The starting design is a nanobody set against arsenate reductase from Nocardioides, resting on several strands and a neighbouring loop.

Target sequence: MDQSASGDAPGTGLAWADVEACTLPTADRPLRVAEFDDLFTTSLRSIDQPSDTYAHLVLTGDIELAHRARRLVEAEMACCSFFTFTISEPQPGNVSLDIDVLPAHAGVLTGLLDHARAVLAAAS

Starting binder: QVQLVESGGGLVQAGGSLRLSCAASGSIFSYHILGWYRQAPGKQRELVAAINALGETDYADSVKGRFTLSRDNAKNTVYLQMNSLKPEDTAVYYCNVLRLASYWGQGTQVTVSS

The predicted pose of the binder on its target:
């Protein structure tokens, strides 16, 4: 019987926060957006939001993009996140990021996507 | 290939109980939000309950206090315990990821007689 693969250690180096002082999330405290803004600024290409609880983002970049994205989302999920992130890499440097929340947290997803849309609009 | 299997439906008297099961593949179970949906004849499919990988749950108002969703990590299975069943709960119940899924299984029929 295979064991769960969910034993990865949290990432380090959250750029704007002390790692050892991780703040517990609340419904009104969205994801720390600075690290995601950095990822989005460099790599985000499109946002699709089929529902209040689900978004699909496409990122492109270098061959290490998927690795960097996984480290960020795993660190966020390990600390203080309402989000469930799923990363796939159909081709090297082409990354799909799926973001799911429970319905009670739809507002937190909206907050993240408002930031992502602002970053995408500023880059155009 | 099938990655989610629903079971546990049946016929029950109003006020009775049933437990539905959804067995999932390990990757689905570990990395997705799972939900139970239902569809009564002539109605749209609606989300009834959802559970994330950490065990946090959310319920439709129509079932709060009567339905309980839980997970068994050893069996990669989520359970929907349905108590105090009403004829209005009669529907086909489906298990799926919370996203807009393109594929739905056959579901499991729950019939609550008055």
């Amino acid at each position: 019987m295979d064991q769960s693969a969910s034993g990865d250690a949290p990432g380090t180096g959250l750029a704007w926060a002390d790692v050892e002082a991780c703040t517990l999330p609340t419904a009104d405290r969205p994801l720390r957006v600075a690290e995601f803004d950095d990822l989005f600024t460099t790599s985000l290409r499109s946002i699709d939001q089929p529902s209040d609880t689900y978004a699909h983002l496409v990122l492109t970049g270098d061959i290490e993009l998927a690795h960097r994205a996984r480290r960020l989302v795993e660190a966020e999920m390990a600390c203080c996140s309402f989000f469930t992130f799923t990363i796939s890499e159909p081709q090297p440097g082409n990354v799909s990021l799926d973001i799911d929340v429970l319905p009670a947290h739809a507002g937190v997803l909206t907050g993240l996507l408002d930031h992502a849309r602002a970053v995408l609009a500023a880059a155009s | 290939q099938v990655q989610l299997v629903e079971s546990g439906g049946g016929l029950v008297q109003a006020g009775g109980s049933l437990r539905l099961s959804c067995a999932a593949s390990g990757s689905i179970f570990s990395y997705h939000i799972l939900g139970w949906y239902r569809q009564a004849p002539g109605k749209q499919r609606e989300l009834v309950a959802a559970i994330n990988a950490l065990g946090e749950t959310d319920y439709a108002d129509s079932v709060k206090g009567r339905f309980t969703l839980s997970r068994d990590n050893a069996k990669n299975t989520v359970y929907l315990q349905m108590n105090s069943l009403k004829p209005e709960d009669t529907a086909v119940y489906y298990c799926n990821v919370l996203r807009l899924a393109s594929y739905w299984g056959q579901g499991t029929q729950v019939t609550v007689s008055s």

Binder I33, in CDR1, lies against target T84, D100, V101 and L102. In CDR2, binder N52, E56 and D58 line the target loop from L102 to H105, while R99 in CDR3 forms salt bridges with target D98 and D100. Numbering is sequential along each chain, with no antibody scheme. All structures and outcomes here are computed predictions, not measurements.

Problem 1. Binder Y31 grazes target T84 and T86, and R99 pairs with the two target aspartates. Does Y31→Q + R99→Y affect binding?

Solution. It seems to: predicted binding weakens greatly. No reliable pose emerges. Losing the salt bridges is a likely cause, though neither swap is tested alone.

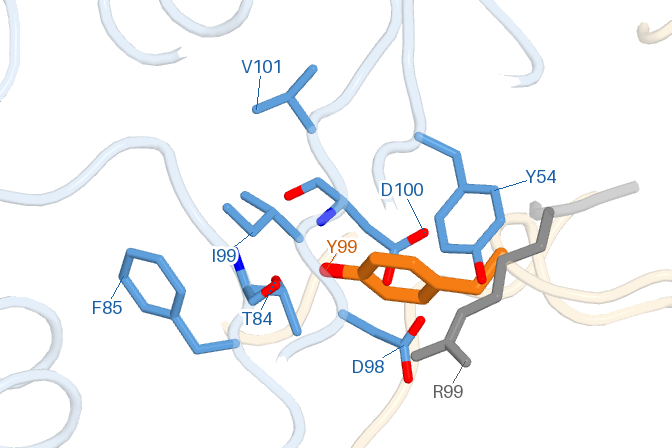
R99→Y overlaid on the earlier pose near target Y54, D98 and D100, with the old side chain gray, the new orange and the target blue. Only one of the repeated predictions is pictured each time, with dashes for its possible hydrogen bonds; the text counts only contacts that most of the models share.

Problem 2. Binder D58 touches target P103 and hydrogen-bonds to the A104 backbone. Would you expect D58→L to strengthen, weaken or preserve binding?

Solution. It weakens binding, by this estimate, and the pose becomes uncertain. Leucine cannot accept that hydrogen bond, which probably matters.

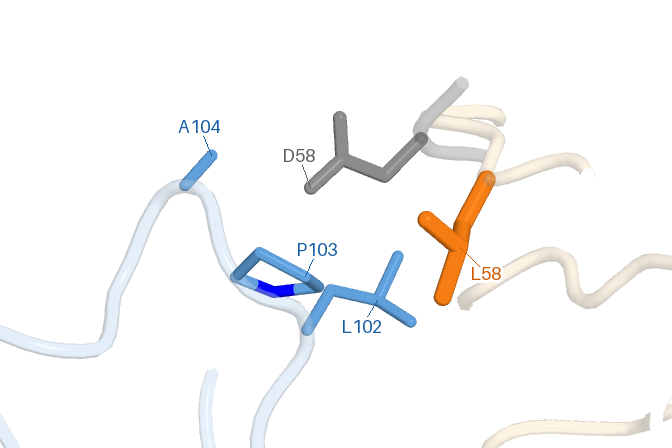
D58→L beside target L102, P103 and A104.

Problem 3. Binder Y31 brushes target T84 and T86, L54 has no stable partner, and D58 holds the target's A104 backbone. Does Y31→T + L54→Q + D58→E reduce affinity?

Solution. No, predicted affinity increases, and this becomes the working design. T31 and E58 keep their predecessors' contacts, while Q54 lightly meets target M77, S81, F83 and T84. That added reach may help, but the three swaps share the credit.

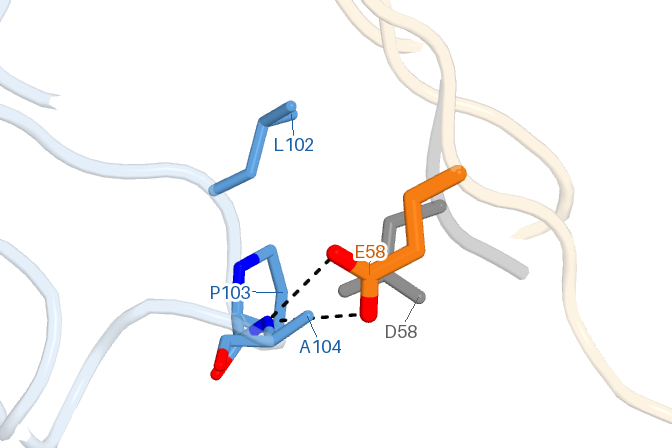
D58→E beside target L102, P103 and A104.

Problem 4. Binder A50, N52 and E56 gather around target L102, and E56 hydrogen-bonds to target H105. Does A50→D + N52→Y + E56→K alter binding?

Solution. Apparently so: modelled binding falls sharply, with no dependable pose. Extra bulk and altered charges may be hard to accommodate around a nonpolar leucine.

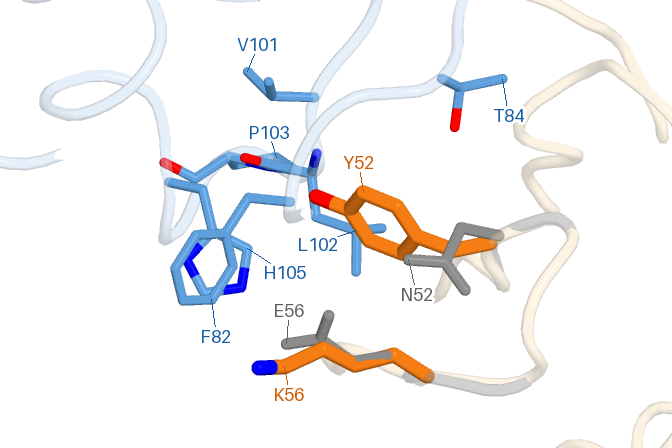
E56→K and N52→Y overlaid on the earlier pose near target L102 and H105.

Problem 5. Binder T31 skims target T84 and T86, and Q54 skims target M77, S81, F83 and T84. What is your estimate for T31→Y + Q54→N?

Solution. Binding is predicted to weaken. Y31 adds a faint touch on target F85, while N54 gains target C80 but loses F83 and T84. The shorter amide may fall short of the strand, or tyrosine may fit less well.

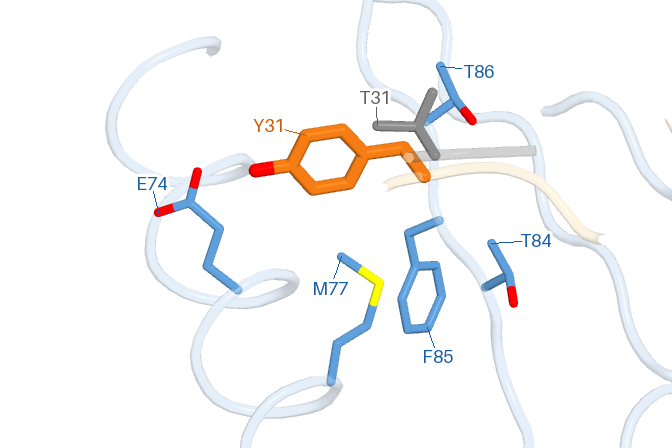
T31→Y near target T84, F85 and T86.

Problem 6. Binder I33 and N52 rest against target L102, and R99 bridges target D98 and D100. Does I33→R + N52→R + R99→L lower affinity?

Solution. Yes, computed affinity drops steeply, and no clear pose remains. The swaps remove positive charge from an acidic patch and add it near a leucine, plausibly harming both sites.

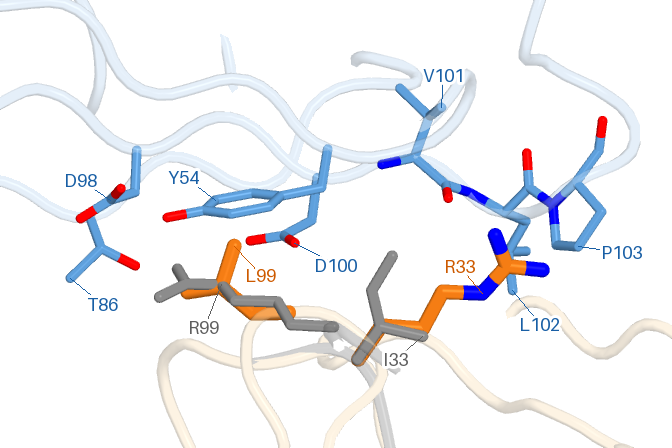
R99→L and I33→R overlaid on the earlier pose near target D98, D100 and L102.

Problem 7. Binder E56 leans on target L102 and hydrogen-bonds to target H105. Does E56→T make a difference?

Solution. It seems to: predicted binding improves, and the swap is kept. T56 still touches target L102 and now hydrogen-bonds to target S81. Binder N52 gains a hydrogen bond to the S81 backbone, and Q54 to target T84 and the F83 backbone, although E58 leaves target P103. The shorter side chain probably lets CDR2 settle against this stretch.

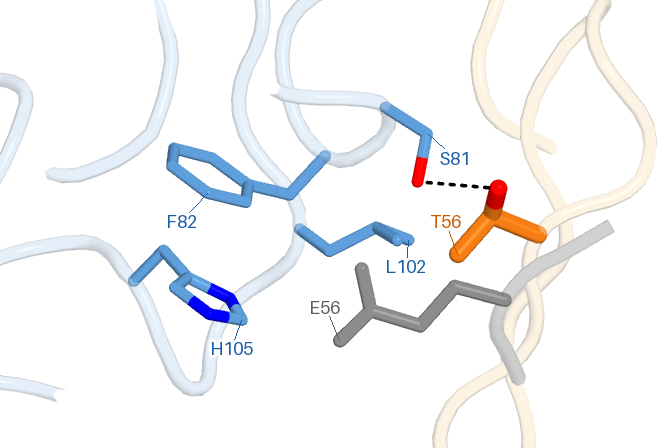
E56→T among target S81, L102 and H105.

Problem 8. Binder T56 hydrogen-bonds to target S81, while binder L100 now has no lasting contact. Will T56→E + L100→Y strengthen, weaken or preserve binding?

Solution. Weaken it, by this estimate. E56 returns to target H105, binder E58 loses its own bond there, and N52 lets go of target S81. Y100 finds no steady partner, so undoing the previous round is the likelier cause.

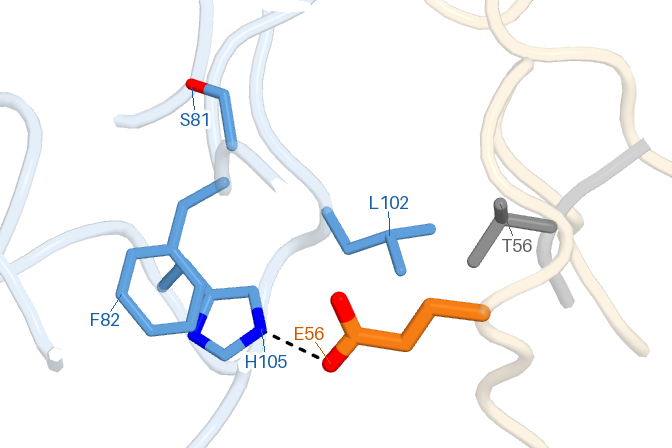
T56→E among target S81, L102 and H105.

Problem 9. Binder N52 hydrogen-bonds to the target's S81 backbone and touches its L102. Does N52→Y reduce affinity?

Solution. Yes, predicted affinity decreases greatly, and the binder cannot be placed reliably. This lone swap suggests that an aromatic ring is too large for the niche the small amide occupies.

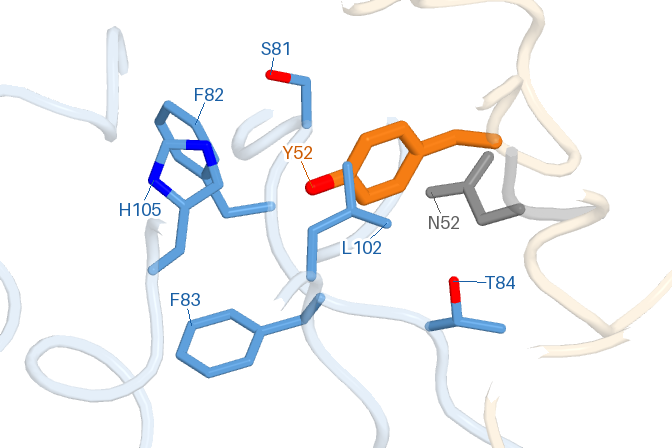
N52→Y near target S81, F82 and L102.

Problem 10. Binder A50 grazes target L102 and P103, N52 bonds to target S81, and R99 pairs with target D100. Does A50→I + N52→E + R99→F affect binding?

Solution. It appears to: modelled binding is far weaker, with no settled pose. Phenylalanine cannot form the salt bridge, and glutamate lacks asparagine's hydrogen-bond donor. Either loss could contribute.

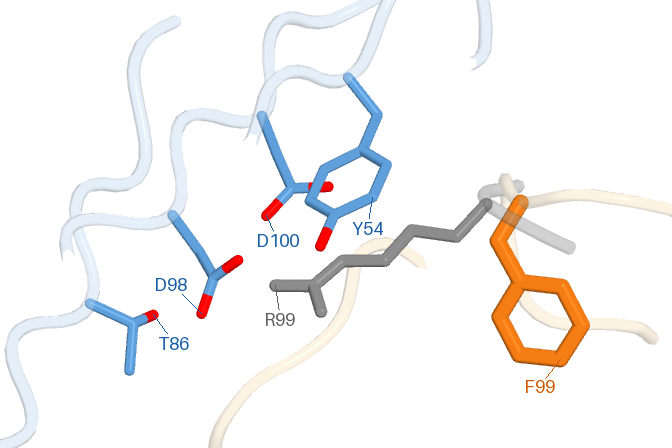
R99→F overlaid on the earlier pose near target Y54, D98 and D100.

Problem 11. Binder I33 sits against target D100, V101 and L102, and T56 against target S81 and L102. How would you expect I33→R + T56→S to fare?

Solution. Binding weakens greatly, by this estimate, and the pose is unresolved. Serine retains a hydroxyl, so suspicion falls mainly on the long, charged arginine replacing a compact hydrophobic group.

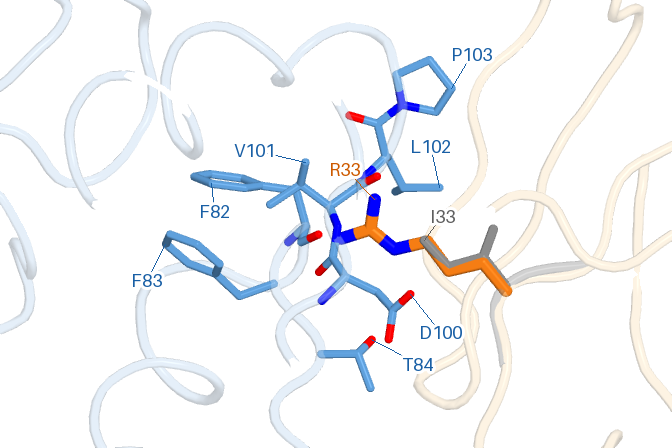
I33→R overlaid on the earlier pose near target D100, V101 and L102.

Problem 12. Binder E58 hydrogen-bonds to target H105 and the A104 backbone. Does E58→V cost affinity?

Solution. Yes, the predicted loss is large. V58 touches only target L102, and both hydrogen bonds disappear. This loop seems to need an acceptor, which valine cannot supply.

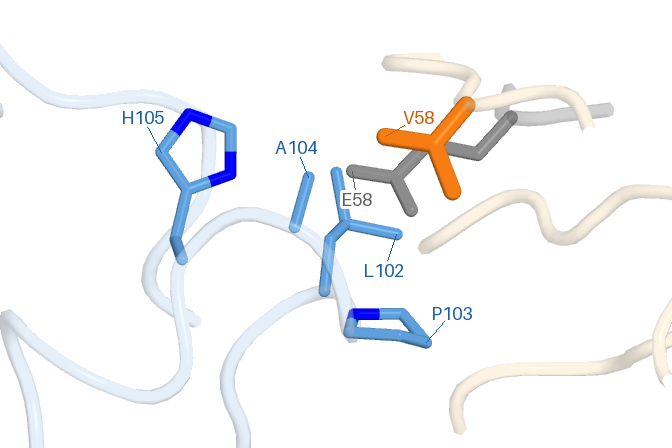
E58→V beside target L102, A104 and H105.

Problem 13. Neither L34 nor L100 of the binder touches the target consistently. Does L34→I + L100→G change binding?

Solution. It seems to: computed binding improves, and both swaps join the working design. Neither new residue makes steady contact, but binder R99 regains its salt bridge to target D98. A flexible neighbouring glycine might help position it, though the contacts do not establish the cause.

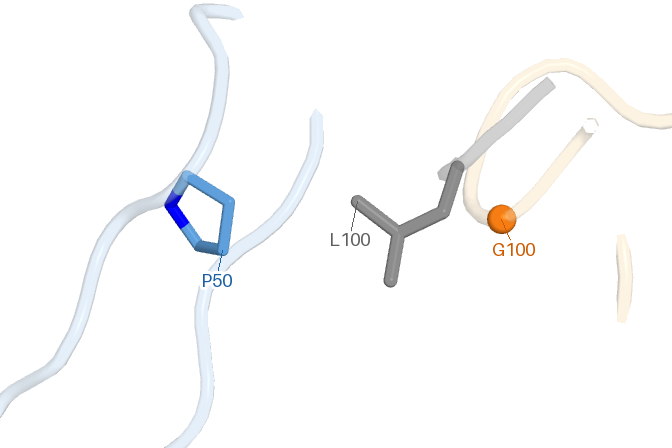
L100→G near target P50.

Problem 14. Binder Q54 hydrogen-bonds to target T84. Would Q54→H strengthen, weaken or preserve binding?

Solution. Roughly preserve it, by this estimate, so Q54 stays. H54 lies against target M77 and S81 and bonds to the F83 backbone, apparently an even trade.

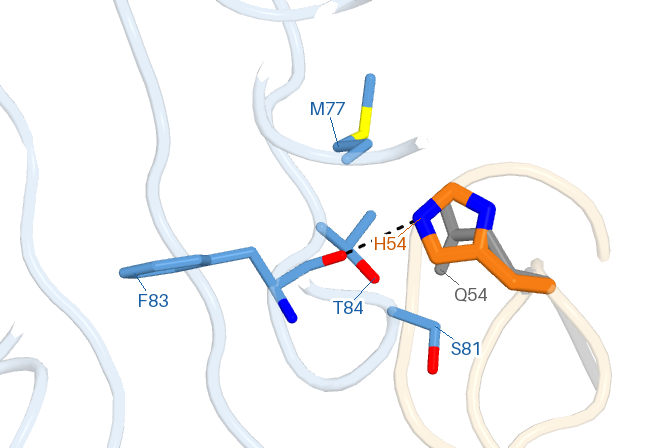
Q54→H among target M77, S81, F83 and T84.

Problem 15. Binder T31 touches target T86, N52 bonds to target S81, and E58 to target A104 and H105. Does T31→Y + N52→F + E58→I reduce affinity?

Solution. Yes, predicted affinity falls a long way, leaving no trustworthy pose. Phenylalanine and isoleucine cannot make those side-chain hydrogen bonds, an explanation consistent with rounds 9 and 12.

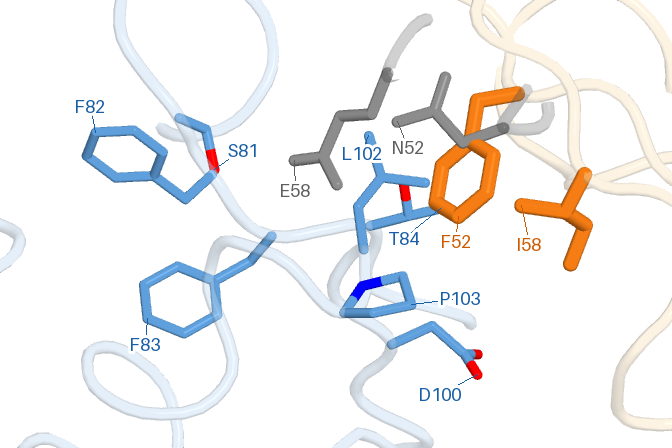
N52→F and E58→I near target S81, L102 and P103.

Problem 16. Binder I33 and T56 both contact target L102, and T56 also bonds to target S81. Does I33→W + T56→L influence binding?

Solution. Apparently so: modelled binding weakens severely, and placement is uncertain. Tryptophan may crowd the interface, while leucine lacks threonine's bonding hydroxyl.

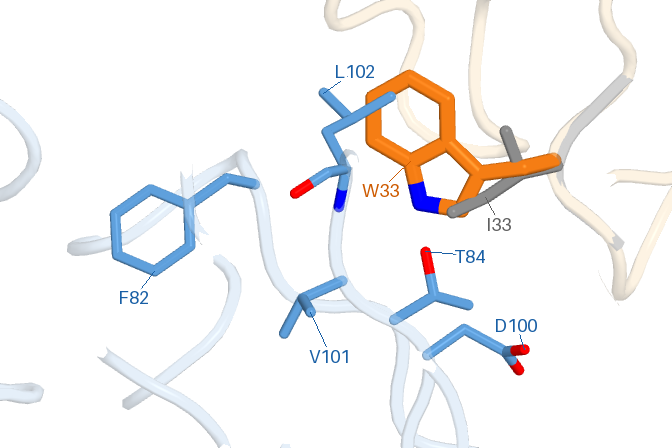
I33→W overlaid on the earlier pose near target D100, V101 and L102.

Problem 17. Binder E58 holds target A104 and H105, while R99 engages target Y54, D98 and D100. What is your best estimate for E58→Y + R99→K?

Solution. Binding is predicted to be far weaker, with no convincing pose. Lysine keeps the charge but lacks arginine's broad, forked tip. Tyrosine at binder position 58 could equally be responsible.

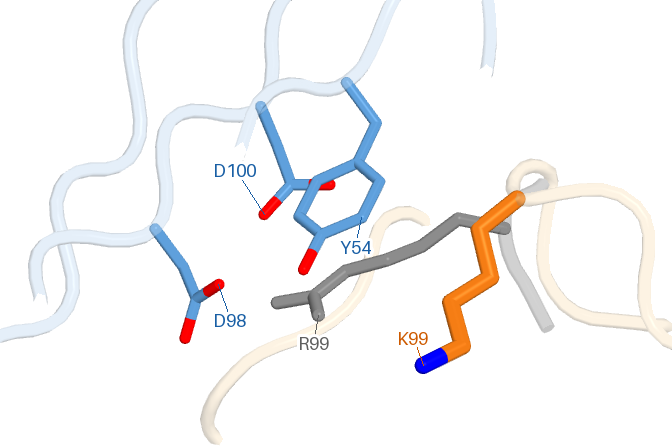
R99→K overlaid on the earlier pose near target Y54, D98 and D100.

The best design overall is the working design from round 13, carrying Y31→T + L34→I + L54→Q + E56→T + D58→E + L100→G. It is predicted to bind far better than the start, with a confidently modelled interface.

Final binder: QVQLVESGGGLVQAGGSLRLSCAASGSIFSTHIIGWYRQAPGKQRELVAAINAQGTTEYADSVKGRFTLSRDNAKNTVYLQMNSLKPEDTAVYYCNVLRGASYWGQGTQVTVSS

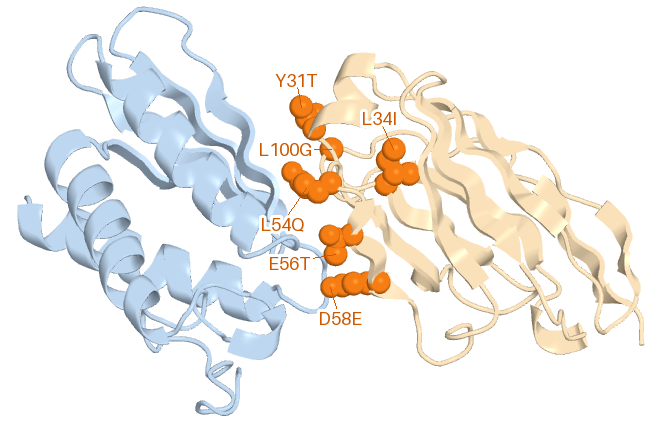
The final complex, with the target pale blue, the binder pale orange and side chains that differ from the start as orange spheres.

Against this target, the predictions favor a binder that surrounds target L102 and anchors itself with polar contacts on either side. That means compact hydrogen-bonding residues, N52 and T56, facing target S81, and an acceptor, E58, facing target A104 and H105. Binder position 54 accepts glutamine or histidine about equally.

They also favor keeping the binder's hydrophobic I33 against target V101 and L102, and its R99 against target Y54, D98 and D100, although both are changed only alongside other swaps. Binder I34 and G100 help as a pair, probably indirectly. The predictions argue against aromatic rings at binder position 52, glutamate at 56 and nonpolar residues at 58, and more tentatively against bulk or charge at 33 and any loss of arginine at 99.